The target is a DUF7660 domain-containing protein from a Chitinophagaceae bacterium: MQFPDTNNINSRESFIEFIELLHADLNQNKEKWENSTLETFLETLAQYAKDIQGYYDYSTPGINADTPSWKVFADMLIGASVYE

The starting binder is an antibody Fv: VH: DVQLQESGPSLVKPSQTLSLTCSVTGDSISSYFWSWIRKFPGNRLEYMGYVFYNDDTIYNPSLKSRISITRDTSKNQYYLDLNSVTTEDTATYYCANFNLRYWGQGTLVTVSA VL: DIVLTQSPATLSVTPGNSVSLSCRASQSIGYRLHWYQQKSHESPRLLIKARGERMSGIPSRFSGSGSGTDFTLSINSVETEDFGMYFCQQNKGFLITFGGGTKLEIK

Predicted complex (target, then binder):
């Protein structure tokens, strides 16, 4: 099983494919999702959206989370599954 | 069941590179993220960093100039390299999964001349 | 960096008595505080995860409470297998930090 590289998520169509893969991961690996309910997922999505610039500053300097992109949205969704 | 096991030398000389391997069974390192932690004499724990499914890394800023964490998904292994070690890097080194639920046994690495 | 300060450094207790271990964060971390136990010659074991949720298989005598900056691990009626090191850990801001630990030892 493979997580998609979000650097390749740059269109509505690739984002749709990403969402389908994320849904399949929830179905196959629910025990690995720290935030596997709608309530915890949405709560954490909001919190991770606040914190994601810190992730980029340490991992990939030069990405600005205030510039909307399909990649940034996909990264937020992945983070919401596991961020505590 | 996820199992992690550290391997590498137990003795490293000052100024050399400390290199460790974490071998993972029961889960794939192609997903999520994978961690290195160390425990110093005196029982202080330090989170060193982790490597993500896309090879992004986040390192403890105190180590950022000296640390590299990499992976080989074909072997289901990930690695720690810590450059320019001193005796203050003597510690037990652990690998752990993304939510720190599963830890390796730990390996003591002593840095001495 | 978020600094976690655990107190006391050492806590001596007679089995059967109850204890509380403190963890203070240098800034608010909401409910995102985790507790680990490490016995001699063992790896750390996660006891309590964020929001005070006790992990499966952890005895009900362990409980976590607190939010913001002040957190407590409570052990009701300490048993002999409970002696060892206890660490708190936070993960806000992508830089995981641990507290300095509390050693729980027999009185």

Binder residues are marked HC (heavy chain) or LC (light chain), unmarked residues belong to the target, and numbering is sequential along each chain. The site combines a hydrophobic surface (F3, Y48, Y55, Y58, I78, V82, Y83) with charged residues such as K32, E34 and E84. All structures and binding changes described here are computed predictions rather than observations. Each variant is compared with the best design so far, the parent sequence.

The first variant is HC S28->R/HC F33->Q/HC D56->L. Originally, HC F33 rests on V82, while HC D56 hydrogen-bonds to Y55 and touches S59. According to the prediction, these mutations make the binder far worse at holding the target. No reliable structure emerges, so lost packing and hydrogen bonding are only possible causes.

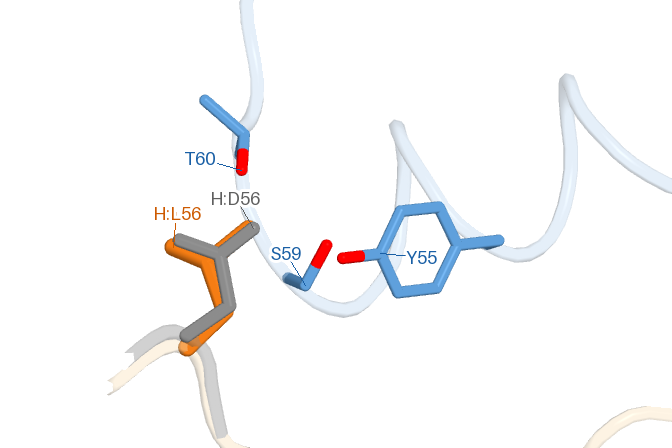
HC D56->L is shown near Y55, S59 and T60, with the old side chain gray, the new one orange and target residues blue. Dashes in these pictures mark polar contacts in a single prediction; only those that persist from model to model count as bonds in the text.

In HC S30->T/HC Y32->F/LC G30->E, the outgoing serine grazes F3, and the tyrosine contacts F3, K32 and V82 and hydrogen-bonds to D25. This variant is predicted to bind better and becomes the parent sequence. HC F32 settles among Y48, I78, G79 and V82, HC T30 pairs backbones with F3, and LC E30 skims Q47. Losing the hydroxyl may let the ring enter a more hydrophobic pocket, although no mutation is tested alone.

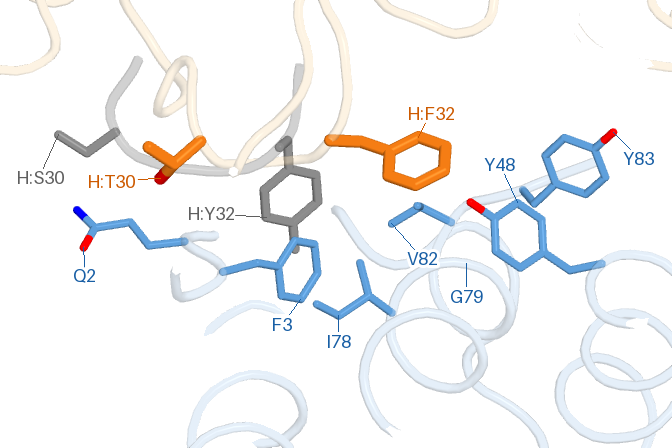
HC Y32->F and HC S30->T are shown with F3, Y48, I78 and V82.

HC T57->R/HC I58->L/HC F98->K replaces, among others, an isoleucine lying against Y55, Y58 and S59 and a phenylalanine on V82. With these mutations, the binder is expected to bind far less tightly. Its placement is uncertain, but a charged lysine plausibly suits V82 poorly.

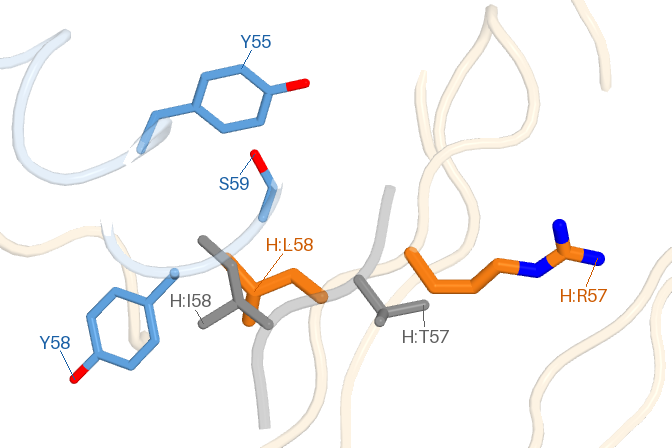
HC I58->L and HC T57->R are shown with Y55, Y58 and S59.

Before HC S31->I/LC R32->S/LC R51->S/LC L95->D, the serine touches M1, the arginines form salt bridges with D51 and E43, and the leucine meets Y58. Predicted binding drops sharply. No dependable complex results, though removing positive charges and adding a negative one probably disfavors this acidic surface.

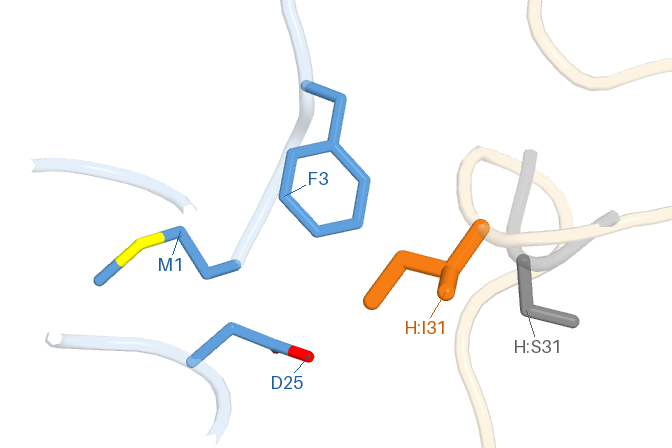
HC S31->I is shown with M1, F3 and D25.

HC D27->Y/HC T30->L/HC N54->R/LC R32->N alters residues whose partners include K32, F3, Y55 and D51, respectively. The variant's modelled engagement with the target fades greatly. Its geometry is unresolved, but removing the salt bridges to K32 and D51 may contribute.

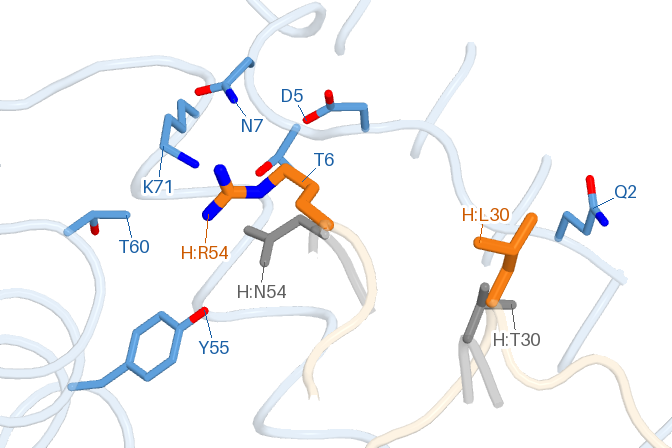
HC N54->R and HC T30->L are shown with Q2, D5, T6 and Y55.

LC F94->Y adds a hydroxyl to a ring surrounded by Y48, D51, G54, Y55 and Y83. According to the prediction, it makes the binder worse at holding the target. The tyrosine lies against Y58 instead, and HC N54 and HC D56 lose their hydrogen bonds to Y55, suggesting that the pocket accommodates the hydroxyl poorly.

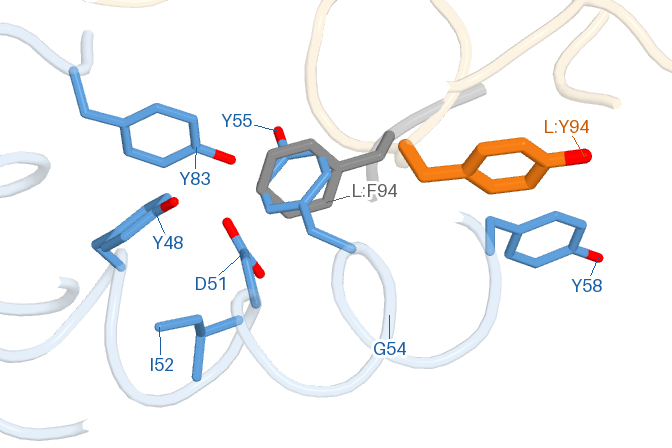
LC F94->Y is shown with Y48, Y55, Y58 and Y83.

HC F98->Y adds a hydroxyl to a ring resting on V82. This variant is predicted to bind better and is carried forward. The tyrosine keeps V82 and hydrogen-bonds to the K32 backbone, so it probably adds a polar anchor without sacrificing packing. Elsewhere, LC K92 gains a salt bridge with D51.

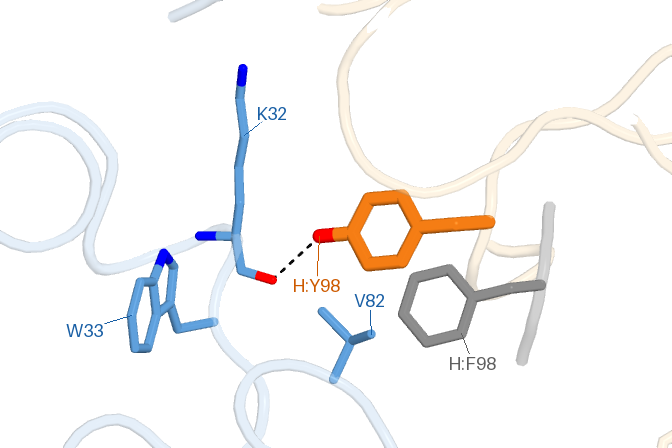
HC F98->Y is shown with K32, W33 and V82.

LC A50->D/LC K92->Q/LC G93->F/LC F94->W changes an alanine against E84, the lysine paired with D51, a glycine near Y58 and the ring beside Y48 and Y55. The binder is expected to bind far less tightly. LC W94 packs broadly, but the other new residues make no stable contact, and HC D27 loses K32. Lost salt bridges and an aspartate near E84 are plausible causes.

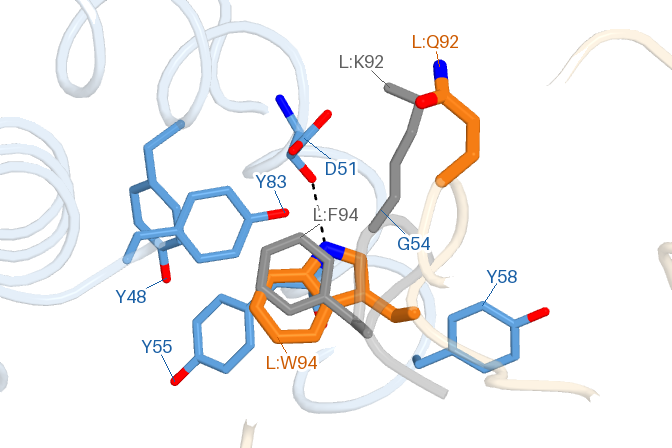
LC F94->W and LC K92->Q are shown with Y48, D51, Y55 and Y83.

In HC F52->V/HC N99->K/LC K92->N, the outgoing phenylalanine touches Y55, the asparagine hydrogen-bonds to E34, and the lysine engages D51 and Y83. Computed binding drops. HC V52 retains Y55 and HC K99 pairs with E34, but LC N92 disengages, and HC D27 and HC Y98 release K32. These losses may outweigh the new salt bridge.

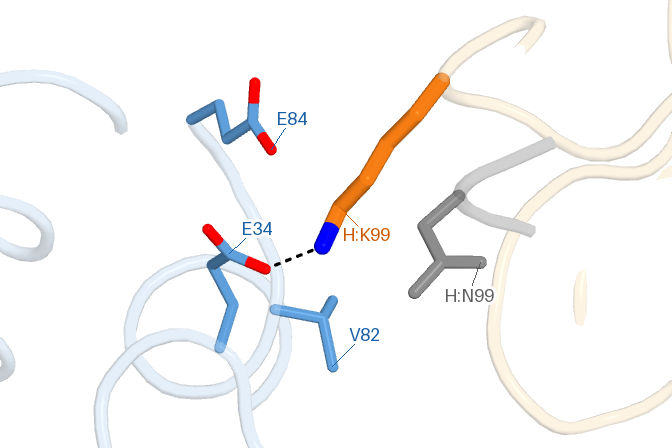
HC N99->K is shown with E34, V82 and E84.

LC G93->D replaces a glycine that only brushes Y58. The variant's predicted engagement remains about steady, and the parent sequence is kept. The aspartate hydrogen-bonds to Y58 and HC R101 pairs with E84, gains perhaps offset by lost hydrogen bonds to K32 and E34.

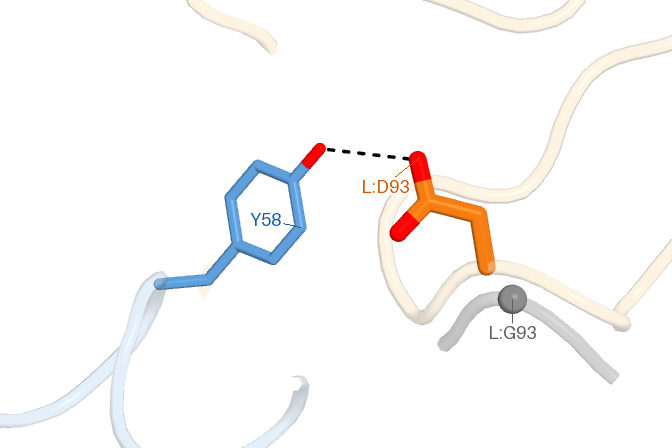
LC G93->D is shown with Y58.

LC F94->I removes the ring contacting Y48, D51, G54 and Y55. According to the prediction, it leaves the binder worse at holding the target. Isoleucine touches G54, Y55 and Y58 but misses Y48 and D51, so it seems too short to fill the pocket.

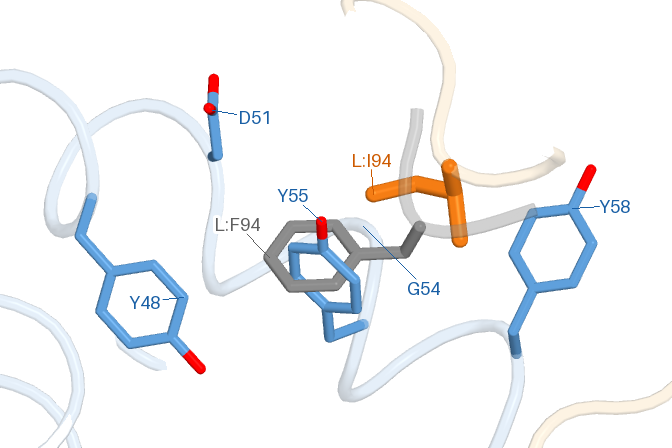
LC F94->I is shown with Y48, D51, Y55 and Y58.

HC L100->Y/LC Y31->N/LC F94->W/LC L95->I changes the same ring, its neighbor on Y58, and two residues with little or no target contact. This variant is predicted to bind far better and becomes the parent sequence. LC W94 spans Y48, G54, Y55, Y58 and Y83 and hydrogen-bonds to the D51 backbone. LC I95 keeps Y58, while HC Y100 and LC N31 have no stable partner. The large indole, with its hydrogen-bond donor, may suit this pocket, but its effect is not isolated, and it fares poorly in the earlier combination.

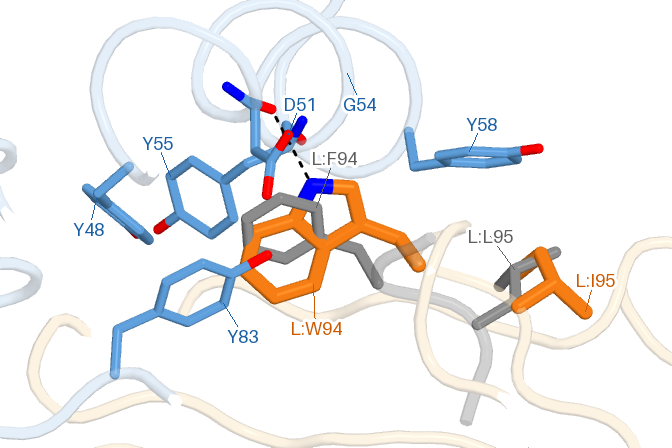
LC F94->W and LC L95->I are shown with Y48, D51, Y55, Y58 and Y83.

HC S28->N/HC S31->R/HC Y98->L/LC N91->P replaces serines on Q2 and M1, the tyrosine contacting M1, K32 and V82, and an asparagine bonded to the E84 backbone. Predicted binding drops steeply. HC R31 pairs with D25 but approaches the like-charged K32, HC L98 merely grazes E84, and LC P91 touches E84 without the hydrogen bond. Repulsion and lost anchors could both contribute.

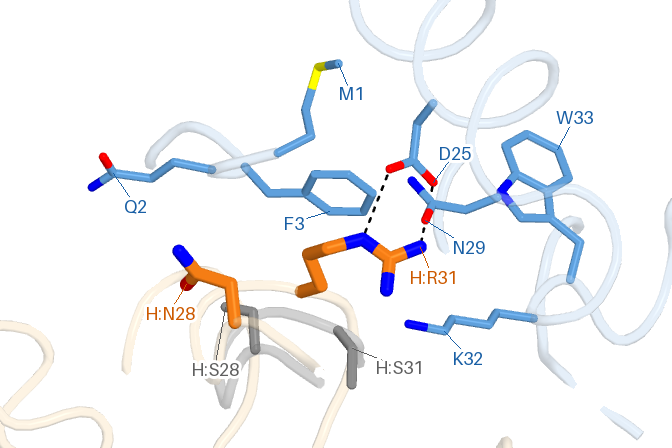
HC S31->R and HC S28->N are shown with M1, Q2, D25 and K32.

In HC G26->R/HC N54->M/HC T57->R/LC I95->T, the outgoing glycine hydrogen-bonds to K32 and the asparagine to T6 and Y55, while the other two adjoin Y58. The binder is expected to bind far less tightly. HC R26 keeps the backbone bond and LC T95 hydrogen-bonds to Y58, but HC M54 only lies against D5, T6 and N7. Losing the asparagine's bonds and the isoleucine's packing may be responsible.

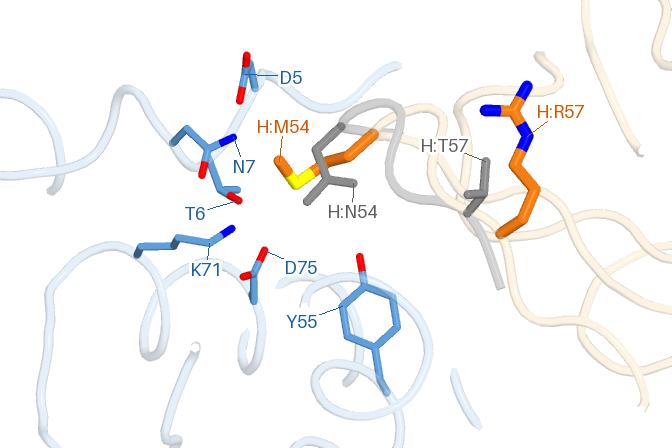
HC N54->M and HC T57->R are shown with D5, T6, N7 and Y55.

HC D55->G/LC G93->D/LC W94->F alters two residues without stable contacts and the tryptophan bonded to the D51 backbone. The variant's modelled engagement fades. LC D93 hydrogen-bonds to Y58, while LC F94 lacks both the backbone bond and the Y48 contact. Since LC G93->D alone is about neutral in an earlier parent sequence, the tryptophan's loss is a likely cause, though HC D55->G cannot be excluded.

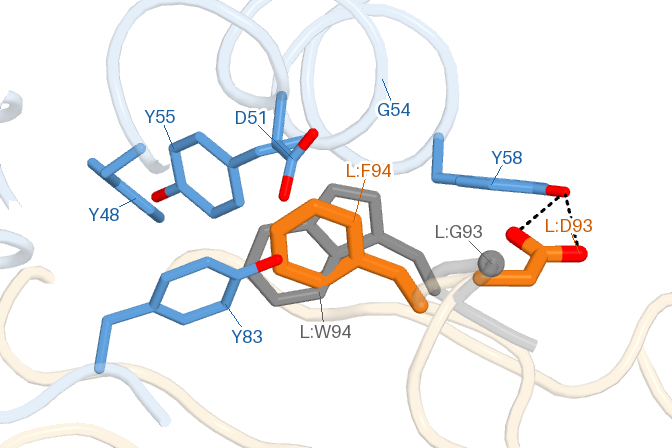
LC W94->F and LC G93->D are shown with Y48, D51 and Y58.

HC Y53->E replaces a tyrosine that sits against F3 and I78 and hydrogen-bonds to D75. According to the prediction, it makes the binder far worse at holding the target. Glutamate scarcely reaches Q2 and I78, and the neighboring HC loop loses hydrogen bonds to M1, F3 and K32. A negative charge probably fits badly between hydrophobic residues and D75.

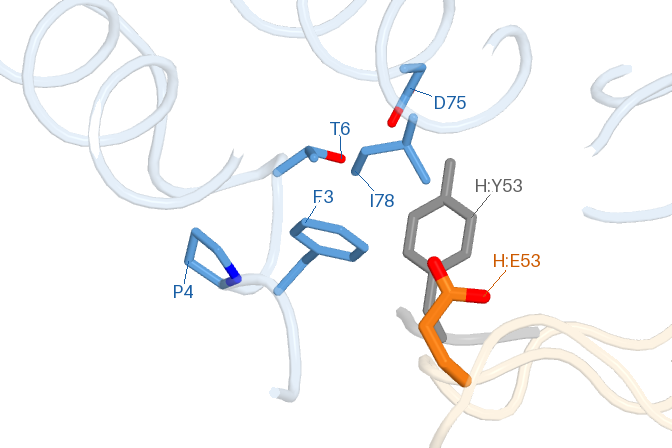
HC Y53->E is shown with F3, D75 and I78.

HC D27->N/HC Y53->F/HC D56->E/HC T57->S changes the polar partners of K32, D75 and Y55, along with a threonine at the interface's edge. This variant is predicted to bind far worse. HC N27 loses the salt bridge, HC F53 keeps its packing without the D75 bond, and HC E56 leaves Y55 to lie against S59 and T60. Even conservative mutations appear costly when together they remove precisely placed polar groups.

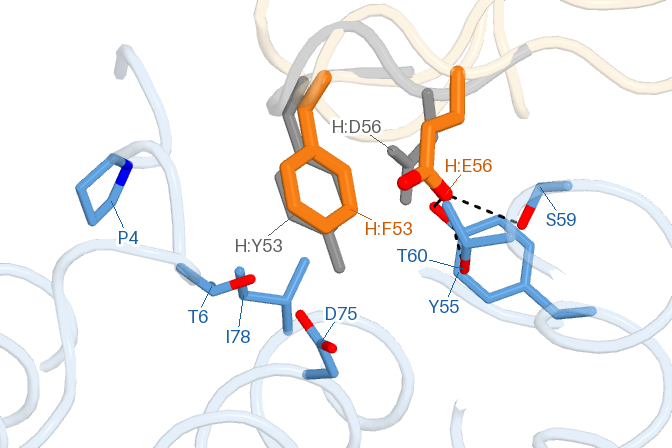
HC Y53->F and HC D56->E are shown with Y55, S59, D75 and I78.

The best design overall carries HC S30->T/HC Y32->F/HC F98->Y/HC L100->Y and LC G30->E/LC Y31->N/LC F94->W/LC L95->I, and is predicted to bind far better than the starting binder: VH: DVQLQESGPSLVKPSQTLSLTCSVTGDSITSFFWSWIRKFPGNRLEYMGYVFYNDDTIYNPSLKSRISITRDTSKNQYYLDLNSVTTEDTATYYCANYNYRYWGQGTLVTVSA VL: DIVLTQSPATLSVTPGNSVSLSCRASQSIENRLHWYQQKSHESPRLLIKARGERMSGIPSRFSGSGSGTDFTLSINSVETEDFGMYFCQQNKGWIITFGGGTKLEIK

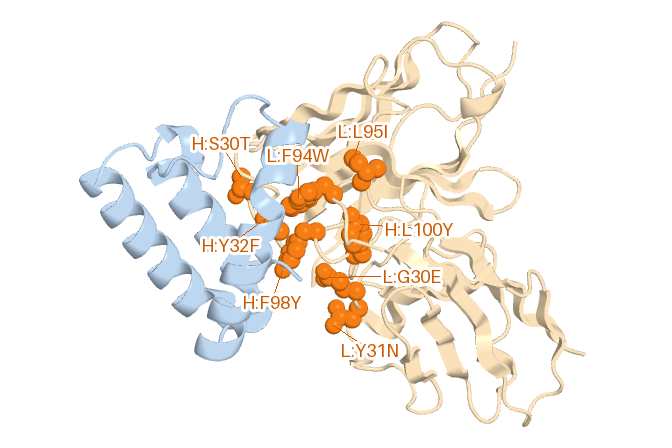
The final complex is shown with the target pale blue, the binder pale orange and side chains that differ from the start as orange spheres.

The predictions favor aromatic side chains matched to each hydrophobic patch. Single mutations support tyrosine at HC 53, against F3, I78 and D75, and at HC 98, between V82 and the K32 backbone. Combined mutations suggest phenylalanine at HC 32, near Y48 and I78, and tryptophan at LC 94, among the target's tyrosines, with an aliphatic residue at LC 95 on Y58.

Around this core, the favored designs keep HC D27 paired with K32, short hydrogen-bonding side chains at HC 54 and HC 56 beside Y55, and basic residues (LC R32, LC K49, HC R101) facing D51, E34 and E84. The predictions disfavor glutamate at HC 53 and tyrosine or isoleucine at LC 94. With less certainty about individual positions, they also argue against replacing hydrophobic contacts with charges or stripping away the surrounding salt bridges and hydrogen bonds.